User: What is the starting design, and how does it sit on its target?

Reply: It is an antibody Fv directed at a phage protein from Solobacterium. Structures and binding effects alike come from assessing computer-modelled interfaces, not from measurement.

User: These are the sequences.

Target: MHERRKGMVQVKVTQDYFDRERDKLMNVDDQFECSQERAELLTMFGVVKIVREDEEIIEETEVTAEE

Starting design: VH: QVQLPESGPRLVKPSETLSLTCSVSGEFDPGLLYLWTWIRQHPGKGLEWIGNINQSGTTYYSPSLKTRLTISIDTSKNQFYLRLNSATAADTAVYYCARFSFDLYLEPTDPDFEVVWGQGTTVTVSS VL: DIVMTQSPLSLPVTPGEPASISCRSSQSLLDLDDNSNYDWYLQKPGQSPQLLIYLTSNRFSGVPDRFSGSGSGTYFTLKISRVEAEDVGVYYCMQVGDSTNTFGQGTKVEIK

Folding the sequences together gives this model.
């Protein structure tokens, strides 16, 4: 267990992928917890996004502002 | 070792389509996650990100290019492609492809992923 | 659209001295401070780019520990604790967004 990014975060699957660590096919909208670093790598490869309690509000505001 | 040579016409006429192929040597490992990337570098200028495609076929494009841009992949040929329609002189650049790969089995104590770069190919858009 | 501004654009250095390069985005990622990420690339003369730092602070495999990255929000920094002659080239930050990425203009590091 590594403390580099502090604790666990929740992610939501955005593309189906096979997760070798979990030995499981992950489907869109599945959610699970992992380290911050792993979550950011999975995000970089386009298979998840990080879920935070206030991110939905922030994302809606940010999308509107970018228009 | 894995290599990513870029290929395609080095001279493109204005208004025509700029098309490049990145050929990946070695075998596709279905146990990895992959991200294929195109970037470019204009003469005497810095790097510009063009776009990505992942193994699911999902593409993300630079907003400034997205109306003219198509990135695609053929995993059976180990090739991925760049098409940029309606080329202008502003598209003259060195084009690089890259492949990122991530082994989901590796734990944080050994969290390496790999990046392989092409050597770059110069495309000139001129009449 | 996000604009990335690097500073300085030119950085002459003496070997053995520290160097610092900053990168600032026009759009804040501060609502996601712990999720804000930048990559740092080096392009040595005549070569393809190479990754130095990913996800703000992680050194890529084989990158010497004299390189470090940090930052949050709209402001990110690459530091070289002691510059070596092999470190010359152009350094680029790249903002890593949810769906798009944006390079900074580059910082040319050269021995003076």
């Amino acid at each position: 267990m590594h403390e580099r990014r502090k604790g666990m975060v929740q992610v939501k699957v955005t593309q189906d992928y096979f997760d070798r660590e979990r030995d499981k096919l992950m489907n869109v909208d599945d959610q699970f917890e992992c380290s911050q670093e792993r979550a950011e790598l999975l995000t970089m490869f386009g298979v998840v996004k990080i879920v935070r309690e206030d991110e939905e509000i922030i994302e809606e505001t940010e999308v509107t502002a970018e228009e | 070792q894995v290599q990513l040579p870029e290929s395609g016409p080095r001279l493109v006429k204005p208004s025509e389509t700029l098309s490049l192929t990145c050929s990946v040597s070695g075998e596709f490992d279905p146990g990895l996650l992959y991200l294929w990337t195109w970037i470019r570098q204009h003469p005497g200028k810095g790097l510009e990100w063009i776009g990505n495609i992942n193994q699911s076929g999902t593409t993300y494009y630079s907003p400034s290019l997205k109306t003219r841009l198509t990135i695609s992949i053929d995993t059976s040929k180990n090739q991925f492609y760049l098409r940029l329609n309606s080329a202008t002189a502003a598209d003259t650049a060195v084009y690089y492809c890259a492949r990122f790969s991530f082994d989901l089995y590796l734990e944080p104590t050994d969290p390496d992923f790999e990046v392989v770069w092409g050597q770059g190919t110069t495309v000139t858009v001129s009449s | 659209d996000i604009v990335m501004t690097q500073s300085p654009l030119s950085l002459p250095v003496t070997p053995g001295e520290p160097a610092s390069i900053s990168c600032r985005s026009s759009q804040s990622l501060l609502d996601l401070d712990d999720n804000s990420n930048y990559d740092w690339y080096l392009q040595k003369p005549g070569q393809s780019p190479q990754l130095l730092i990913y996800l703000t602070s992680n050194r890529f495999s084989g990158v010497p520990d004299r390189f470090s990255g940090s930052g949050s929000g709209t402001y990110f920094t690459l530091k070289i604790s002691r510059v070596e002659a092999e470190d010359v080239g152009v350094y680029y930050c790249m903002q890593v967004g949810d769906s798009t990425n944006t390079f900074g203009q580059g910082t040319k590091v050269e021995i003076k």

Which residues meet?

Reply: Numbering is sequential along each chain, and residues without a VH or VL label are the target's. VH Leu33, Leu35, Phe100 and Phe102 surround Phe45, on a helix whose Leu41 meets VH Phe102 and VL Tyr54 and Leu55. VH Asp103 forms a salt bridge with Arg20, and VH Thr58 hydrogen-bonds to Gln15.

User: The first round changes VH glycine 31 to lysine, VH serine 101 to threonine and VL aspartate 34 to glutamate. Is it worth synthesizing for tighter binding?

Reply: Likely yes: predicted binding improves, and this becomes the running best. In CDR-H1, VH Lys31 gives up glycine's backbone hydrogen bond to Arg20 but lies against Phe18, plausibly using its long hydrocarbon stem. The other two positions only graze the target, and no change can be credited alone.

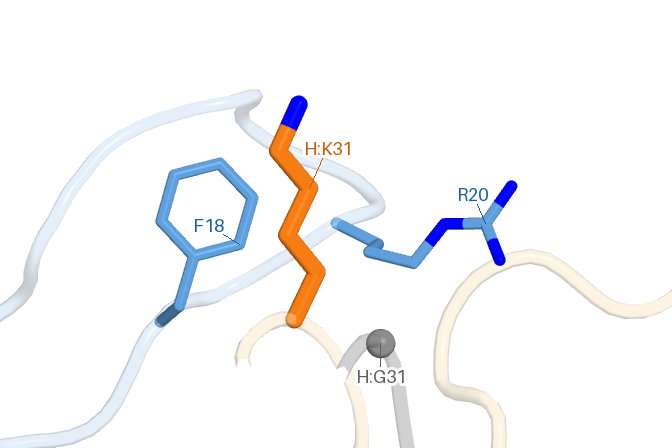
VH glycine 31 to lysine near Phe18 and Arg20, with old side chains gray, new ones orange and target residues blue. In every panel, a dashed line is a polar contact in that particular model; the discussion ignores those that don't recur across predictions.

User: Do VH lysine 31 to arginine, leucine 106 to aspartate and aspartate 112 to alanine weaken the interaction?

Reply: No, it is predicted to be essentially unaffected, so the running best stays. VH Arg31 keeps the Phe18 contact but brings its positive charge near Arg20, while VH Ala112 removes a negative charge near Glu37. These effects may cancel. VH position 106 makes no lasting contact either way.

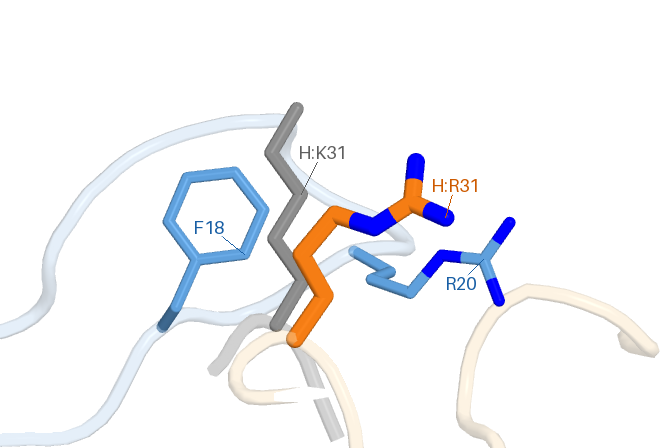
VH lysine 31 to arginine, with Phe18 and Arg20.

User: Do VH lysine 31 to methionine, phenylalanine 100 to isoleucine and aspartate 112 to tryptophan sacrifice binding strength?

Reply: Yes, predicted strength drops. VH Met31 touches Phe18 and Arg20, but VH Trp112 finds no partner. In CDR-H3, VH Ile100 keeps Phe45 and loses Met44, so an aromatic ring may fill that space better.

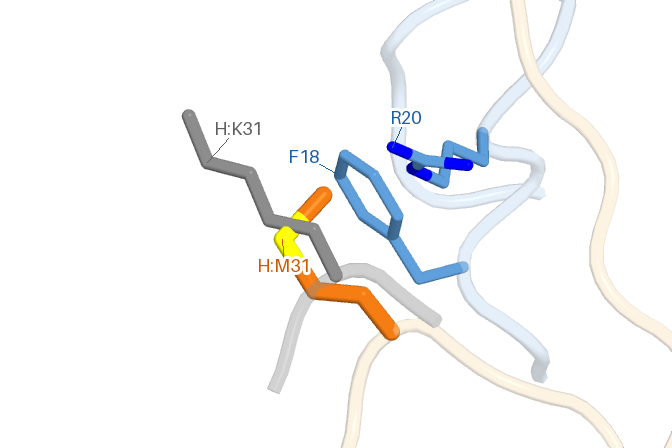
VH lysine 31 to methionine, with Phe18 and Arg20.

User: True or false: VH tyrosine 34 to phenylalanine, threonine 101 to tyrosine and tyrosine 105 to asparagine make a weaker binder.

Reply: True, it is predicted to be far weaker. The original residues only brush Phe45, Arg20 and Glu21. The variant has no reliably modelled placement, so contacts cannot explain the loss.

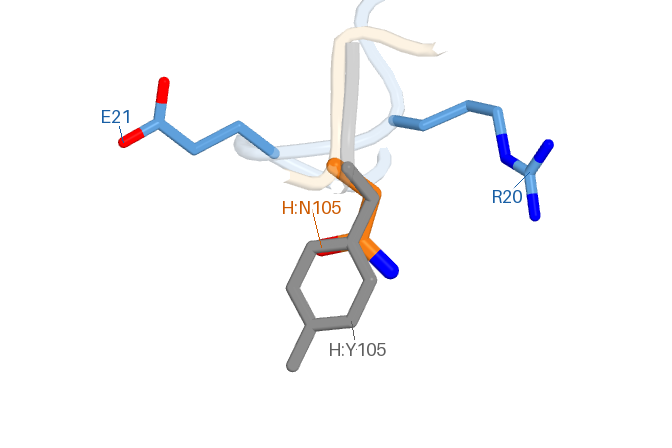
VH tyrosine 105 to asparagine, with Arg20 and Glu21.

User: With VH tyrosine 34 to histidine, threonine 58 to serine and phenylalanine 102 to leucine, is it a poorer binder than the running best?

Reply: No, it is predicted to be better, and all three carry forward. VH Leu102 retains Leu41 and Phe45 while releasing Arg38 and Leu42. VH Ser58 preserves the hydrogen bond to Gln15, and VH His34 still just skims Phe45. VH Tyr105 gains a backbone hydrogen bond to Arg38, so the smaller leucine may let CDR-H3 settle differently against the helix.

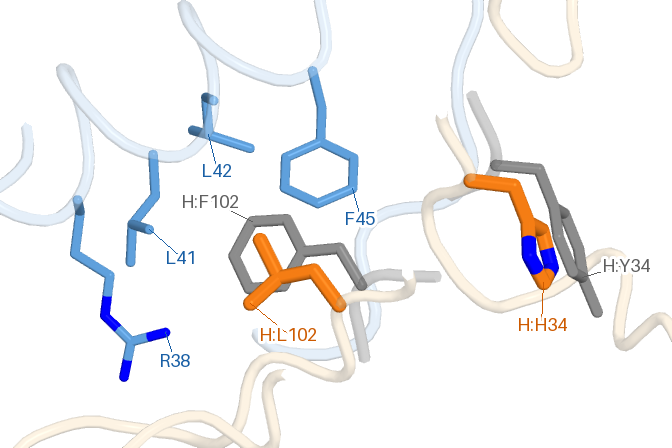
VH phenylalanine 102 to leucine and tyrosine 34 to histidine, with Arg38, Leu41, Leu42 and Phe45.

User: Would VH leucine 32 to phenylalanine, VH leucine 33 to phenylalanine and VL aspartate 33 to glutamate be worth making?

Reply: No, it is expected to bind far worse. VH Phe33 swaps Tyr17 for Gln15, VH Phe32 has no stable partner, and VL Glu33 loses aspartate's salt bridge and backbone hydrogen bond to Arg52. The binder shifts, also breaking the bridge from VH Asp103 to Arg20. The rings may be too bulky for CDR-H1.

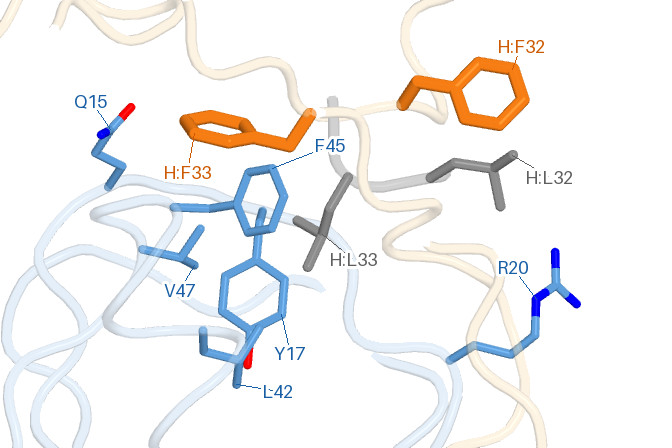
VH leucines 32 and 33 to phenylalanine, with Gln15, Tyr17, Arg20, Phe45 and Val47.

User: Do VH histidine 34 to valine and VL tyrosine 54 to serine loosen the interaction?

Reply: Yes, greatly, according to the prediction. VL Tyr54, a framework residue, rests on Leu41, and serine is probably too short and polar to replace it. VH Val34 remains marginal at Phe45, while CDR-H3 loses a hydrogen bond to Arg38.

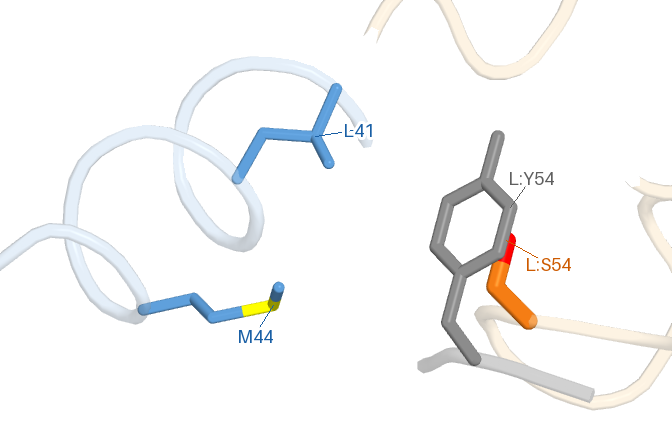
VL tyrosine 54 to serine, with Leu41 and Met44.

User: Do VH serine 56 to glycine and proline 111 to aspartate cost binding strength?

Reply: No, predicted strength improves, giving a new running best. The changed sites actually touch less: VH Gly56 in CDR-H2 only grazes Gln15, and VH Asp111 gives up proline's contact with Leu41. However, VH Leu104 gains a backbone hydrogen bond to Arg38, VH Tyr105 meets Arg20, and VH Glu107 no longer sits near the like-charged Glu21. The benefit may come from loop rearrangement.

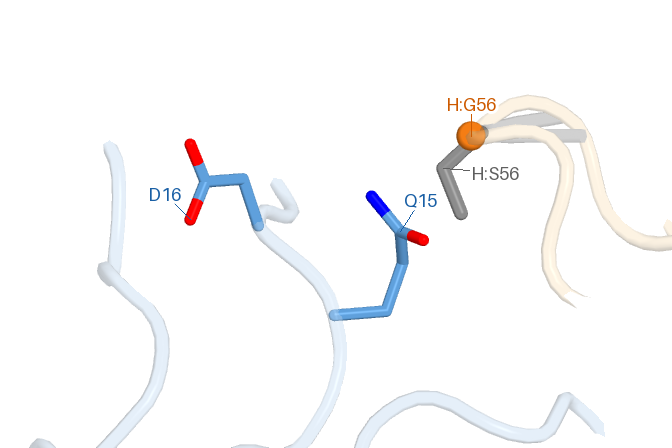
VH serine 56 to glycine, with Gln15 and Asp16.

User: True or false: VH tyrosine 105 to alanine with VL asparagine 58 to lysine weakens binding.

Reply: False; predicted binding barely shifts, and neither is kept. VH Ala105 loses the ring's contacts with Arg20 and Glu21 but retains the backbone bond to Arg38. VL Lys58 turns a glancing contact with Glu37 into a salt bridge, which may compensate.

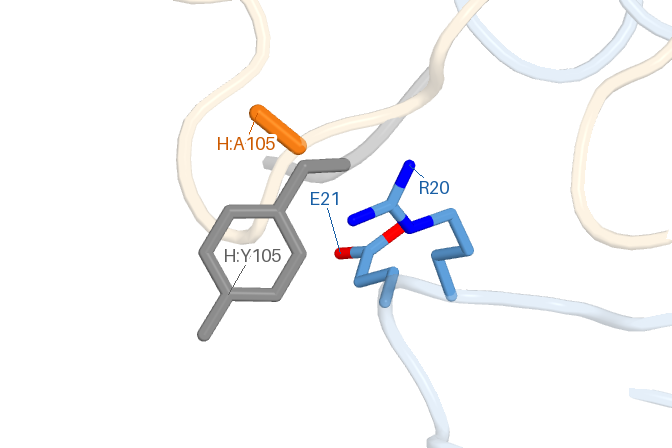
VH tyrosine 105 to alanine, with Arg20 and Glu21.

User: Do VH lysine 31 to arginine, VH tyrosine 105 to alanine and VL asparagine 37 to phenylalanine give a poorer binder?

Reply: Yes, a poorer one in the prediction. VL Phe37 in CDR-L1 replaces a hydrogen bond to Glu40 with a nonpolar ring, an unpromising partner for a carboxylate. VH Arg31 still meets Phe18, but VH Leu104 and Ala105 both lack their backbone bonds to Arg38, so the blame may be shared.

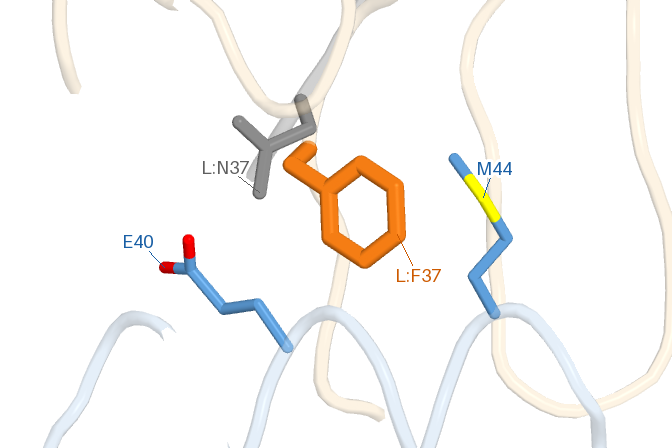
VL asparagine 37 to phenylalanine, with Glu40 and Met44.

User: For tighter binding, should I synthesize VH phenylalanine 100 to tyrosine, VH threonine 109 to aspartate and VL asparagine 101 to phenylalanine?

Reply: Probably not; predicted binding looks unchanged. VH Tyr100 keeps Phe45 and adds Met44, which VL Phe101 also reaches from CDR-L3. VH position 109 stays out of contact. Covering more of Met44 brings no evident net gain.

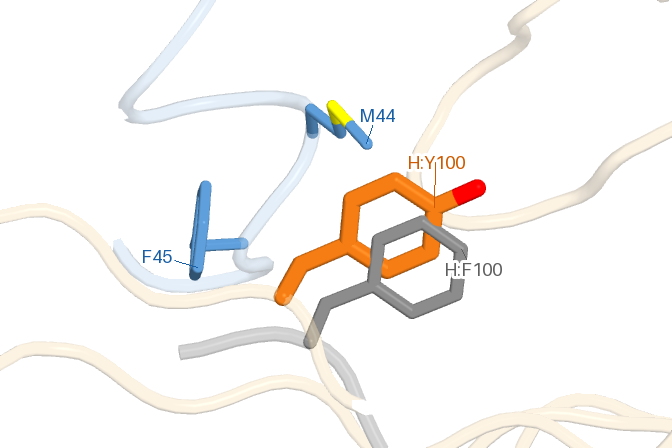
VH phenylalanine 100 to tyrosine, with Met44 and Phe45.

User: Do VH leucine 35 to valine, VH leucine 102 to arginine and VL asparagine 35 to leucine weaken the interaction?

Reply: Yes, the predicted weakening is large. VH Val35 still touches Phe45, but VH Arg102 loses Leu41 and puts a charge against a hydrophobic patch. VL Leu35 trades a hydrogen bond to Gln36 for contact with Ile50. Either mismatch could matter.

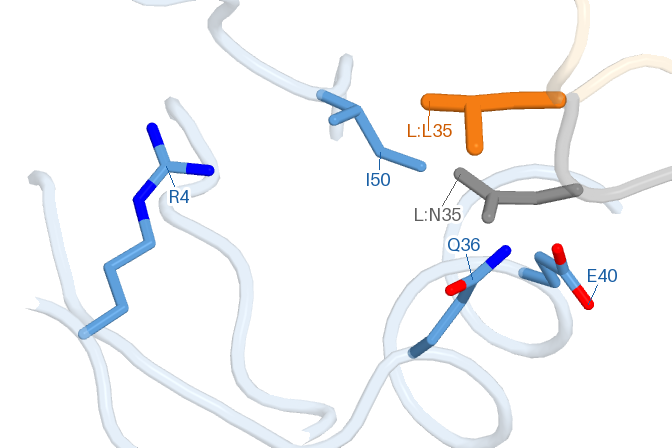
VL asparagine 35 to leucine, with Gln36, Glu40 and Ile50.

User: Is strength sacrificed by VH lysine 31 to serine, glycine 56 to leucine and proline 108 to arginine?

Reply: Yes, predicted strength falls sharply. VH Ser31 meets Arg20 instead of Phe18, VH Arg108 loses proline's hold on Leu41, and VH Leu56 presses on Gln15. The binder moves, and VH Asn54 loses its hydrogen bonds to the backbone of Phe45 and Gly46, as does VL Asn37 its bond to Glu40.

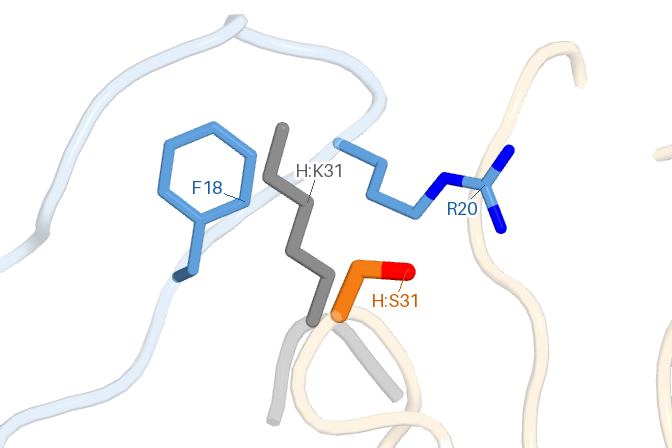
VH lysine 31 to serine, with Phe18 and Arg20.

User: True or false: VH leucine 35 to alanine, VH leucine 102 to tryptophan and VL aspartate 31 to serine make a weaker binder.

Reply: True, much weaker by prediction. VH Trp102 adds Arg38 and Leu42 to its contacts, VH Ala35 still touches Phe45, and VL position 31 stays clear of the target. The contacts offer no clear explanation, though tryptophan may crowd the helix or alanine leave a gap.

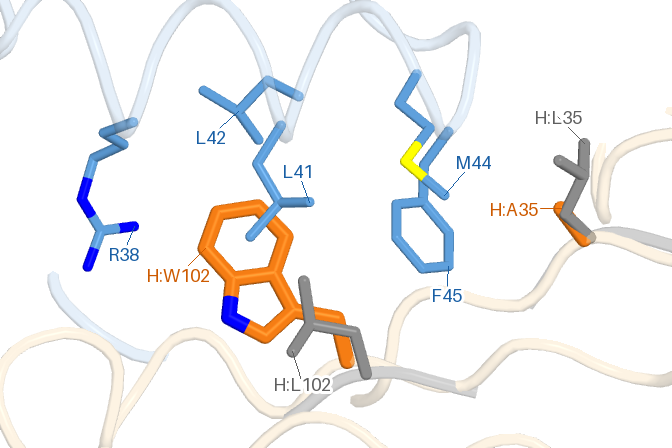
VH leucine 102 to tryptophan and leucine 35 to alanine, with Arg38, Leu41, Leu42, Met44 and Phe45.

User: Is the variant with VH lysine 31 to arginine and VL asparagine 101 to phenylalanine poorer than the running best?

Reply: No, it is predicted to be equivalent, and it is not adopted. VH Arg31 stays on Phe18, suggesting either long basic side chain serves. VL Phe101 again reaches Met44, while VH Leu104 loses its bond to Arg38.

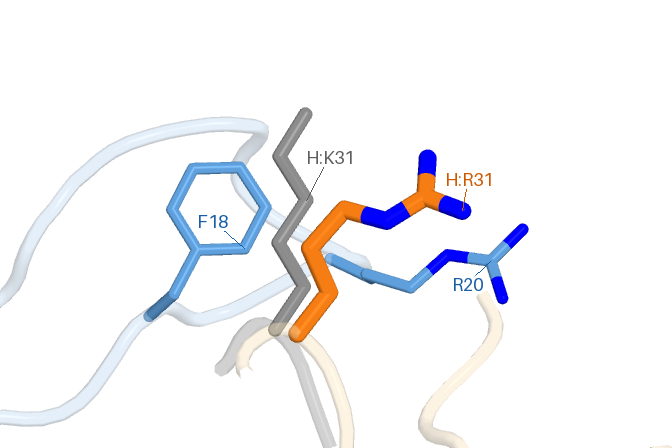
VH lysine 31 to arginine, with Phe18 and Arg20.

User: Is VH glycine 56 to leucine with VL asparagine 35 to arginine worth synthesizing?

Reply: No, predicted binding is far worse. VL Arg35 abandons the Gln36 hydrogen bond for contact with Ile50, and VH Leu56 now leans on Asp16. VH Asn54 loses both bonds to the target backbone, as in the earlier round with this leucine, hinting that bulk here displaces CDR-H2.

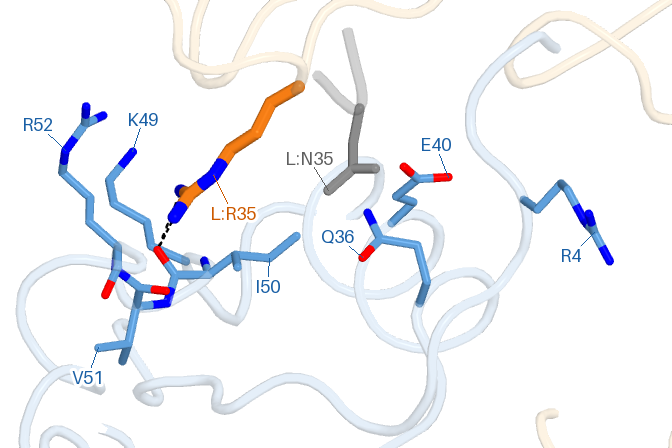
VL asparagine 35 to arginine, with Gln36, Glu40 and Ile50.

User: Do VH glycine 56 to proline and tyrosine 105 to histidine weaken the interaction?

Reply: Yes, it weakens in the prediction. VH Pro56 contacts Gln15 and Val47 but may restrict the loop. VH His105 keeps its backbone bond to Arg38 while losing Arg20 and Glu21. VH Asp111 gains a salt bridge to Arg38, but VH Leu104 loses its bond there.

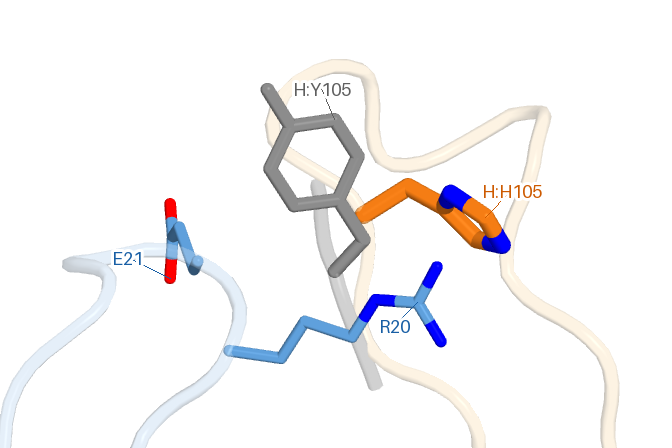
VH tyrosine 105 to histidine, with Arg20 and Glu21.

User: Which design is best overall?

Reply: The one from round eight, carrying VH Lys31, His34, Gly56, Ser58, Thr101, Leu102 and Asp111, plus VL Glu34. It is predicted to bind far better than the start, with moderate confidence in its modelled interface.

Final design: VH: QVQLPESGPRLVKPSETLSLTCSVSGEFDPKLLHLWTWIRQHPGKGLEWIGNINQGGSTYYSPSLKTRLTISIDTSKNQFYLRLNSATAADTAVYYCARFTLDLYLEPTDDDFEVVWGQGTTVTVSS VL: DIVMTQSPLSLPVTPGEPASISCRSSQSLLDLDENSNYDWYLQKPGQSPQLLIYLTSNRFSGVPDRFSGSGSGTYFTLKISRVEAEDVGVYYCMQVGDSTNTFGQGTKVEIK

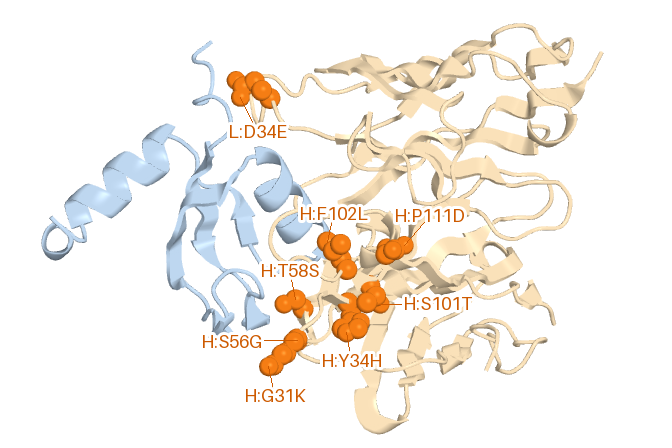
The final complex, with the target pale blue, the binder pale orange and side chains that differ from the start as orange spheres.

User: What does this target want from a binder?

Reply: The predictions favor hydrophobic cover for Leu41 and Phe45: leucines at VH 33, 35 and 102, an aromatic ring at VH 100, VH Pro108 and VL Tyr54. Around that core they favor a long basic residue at VH 31 against Phe18, VH Asp103 paired with Arg20, and CDR-H3 backbone bonds to Arg38. Small polar residues suit the rim, with VH Asn54 at the Phe45 and Gly46 backbone, VH Ser58 at Gln15, and VL Asn35 and Asn37 at Gln36 and Glu40.

They disfavor leucine or proline in place of VH Gly56, arginine or tryptophan at VH 102, and trading rim hydrogen bonds for bulk. Because every round combines changes, these individual preferences remain inferences.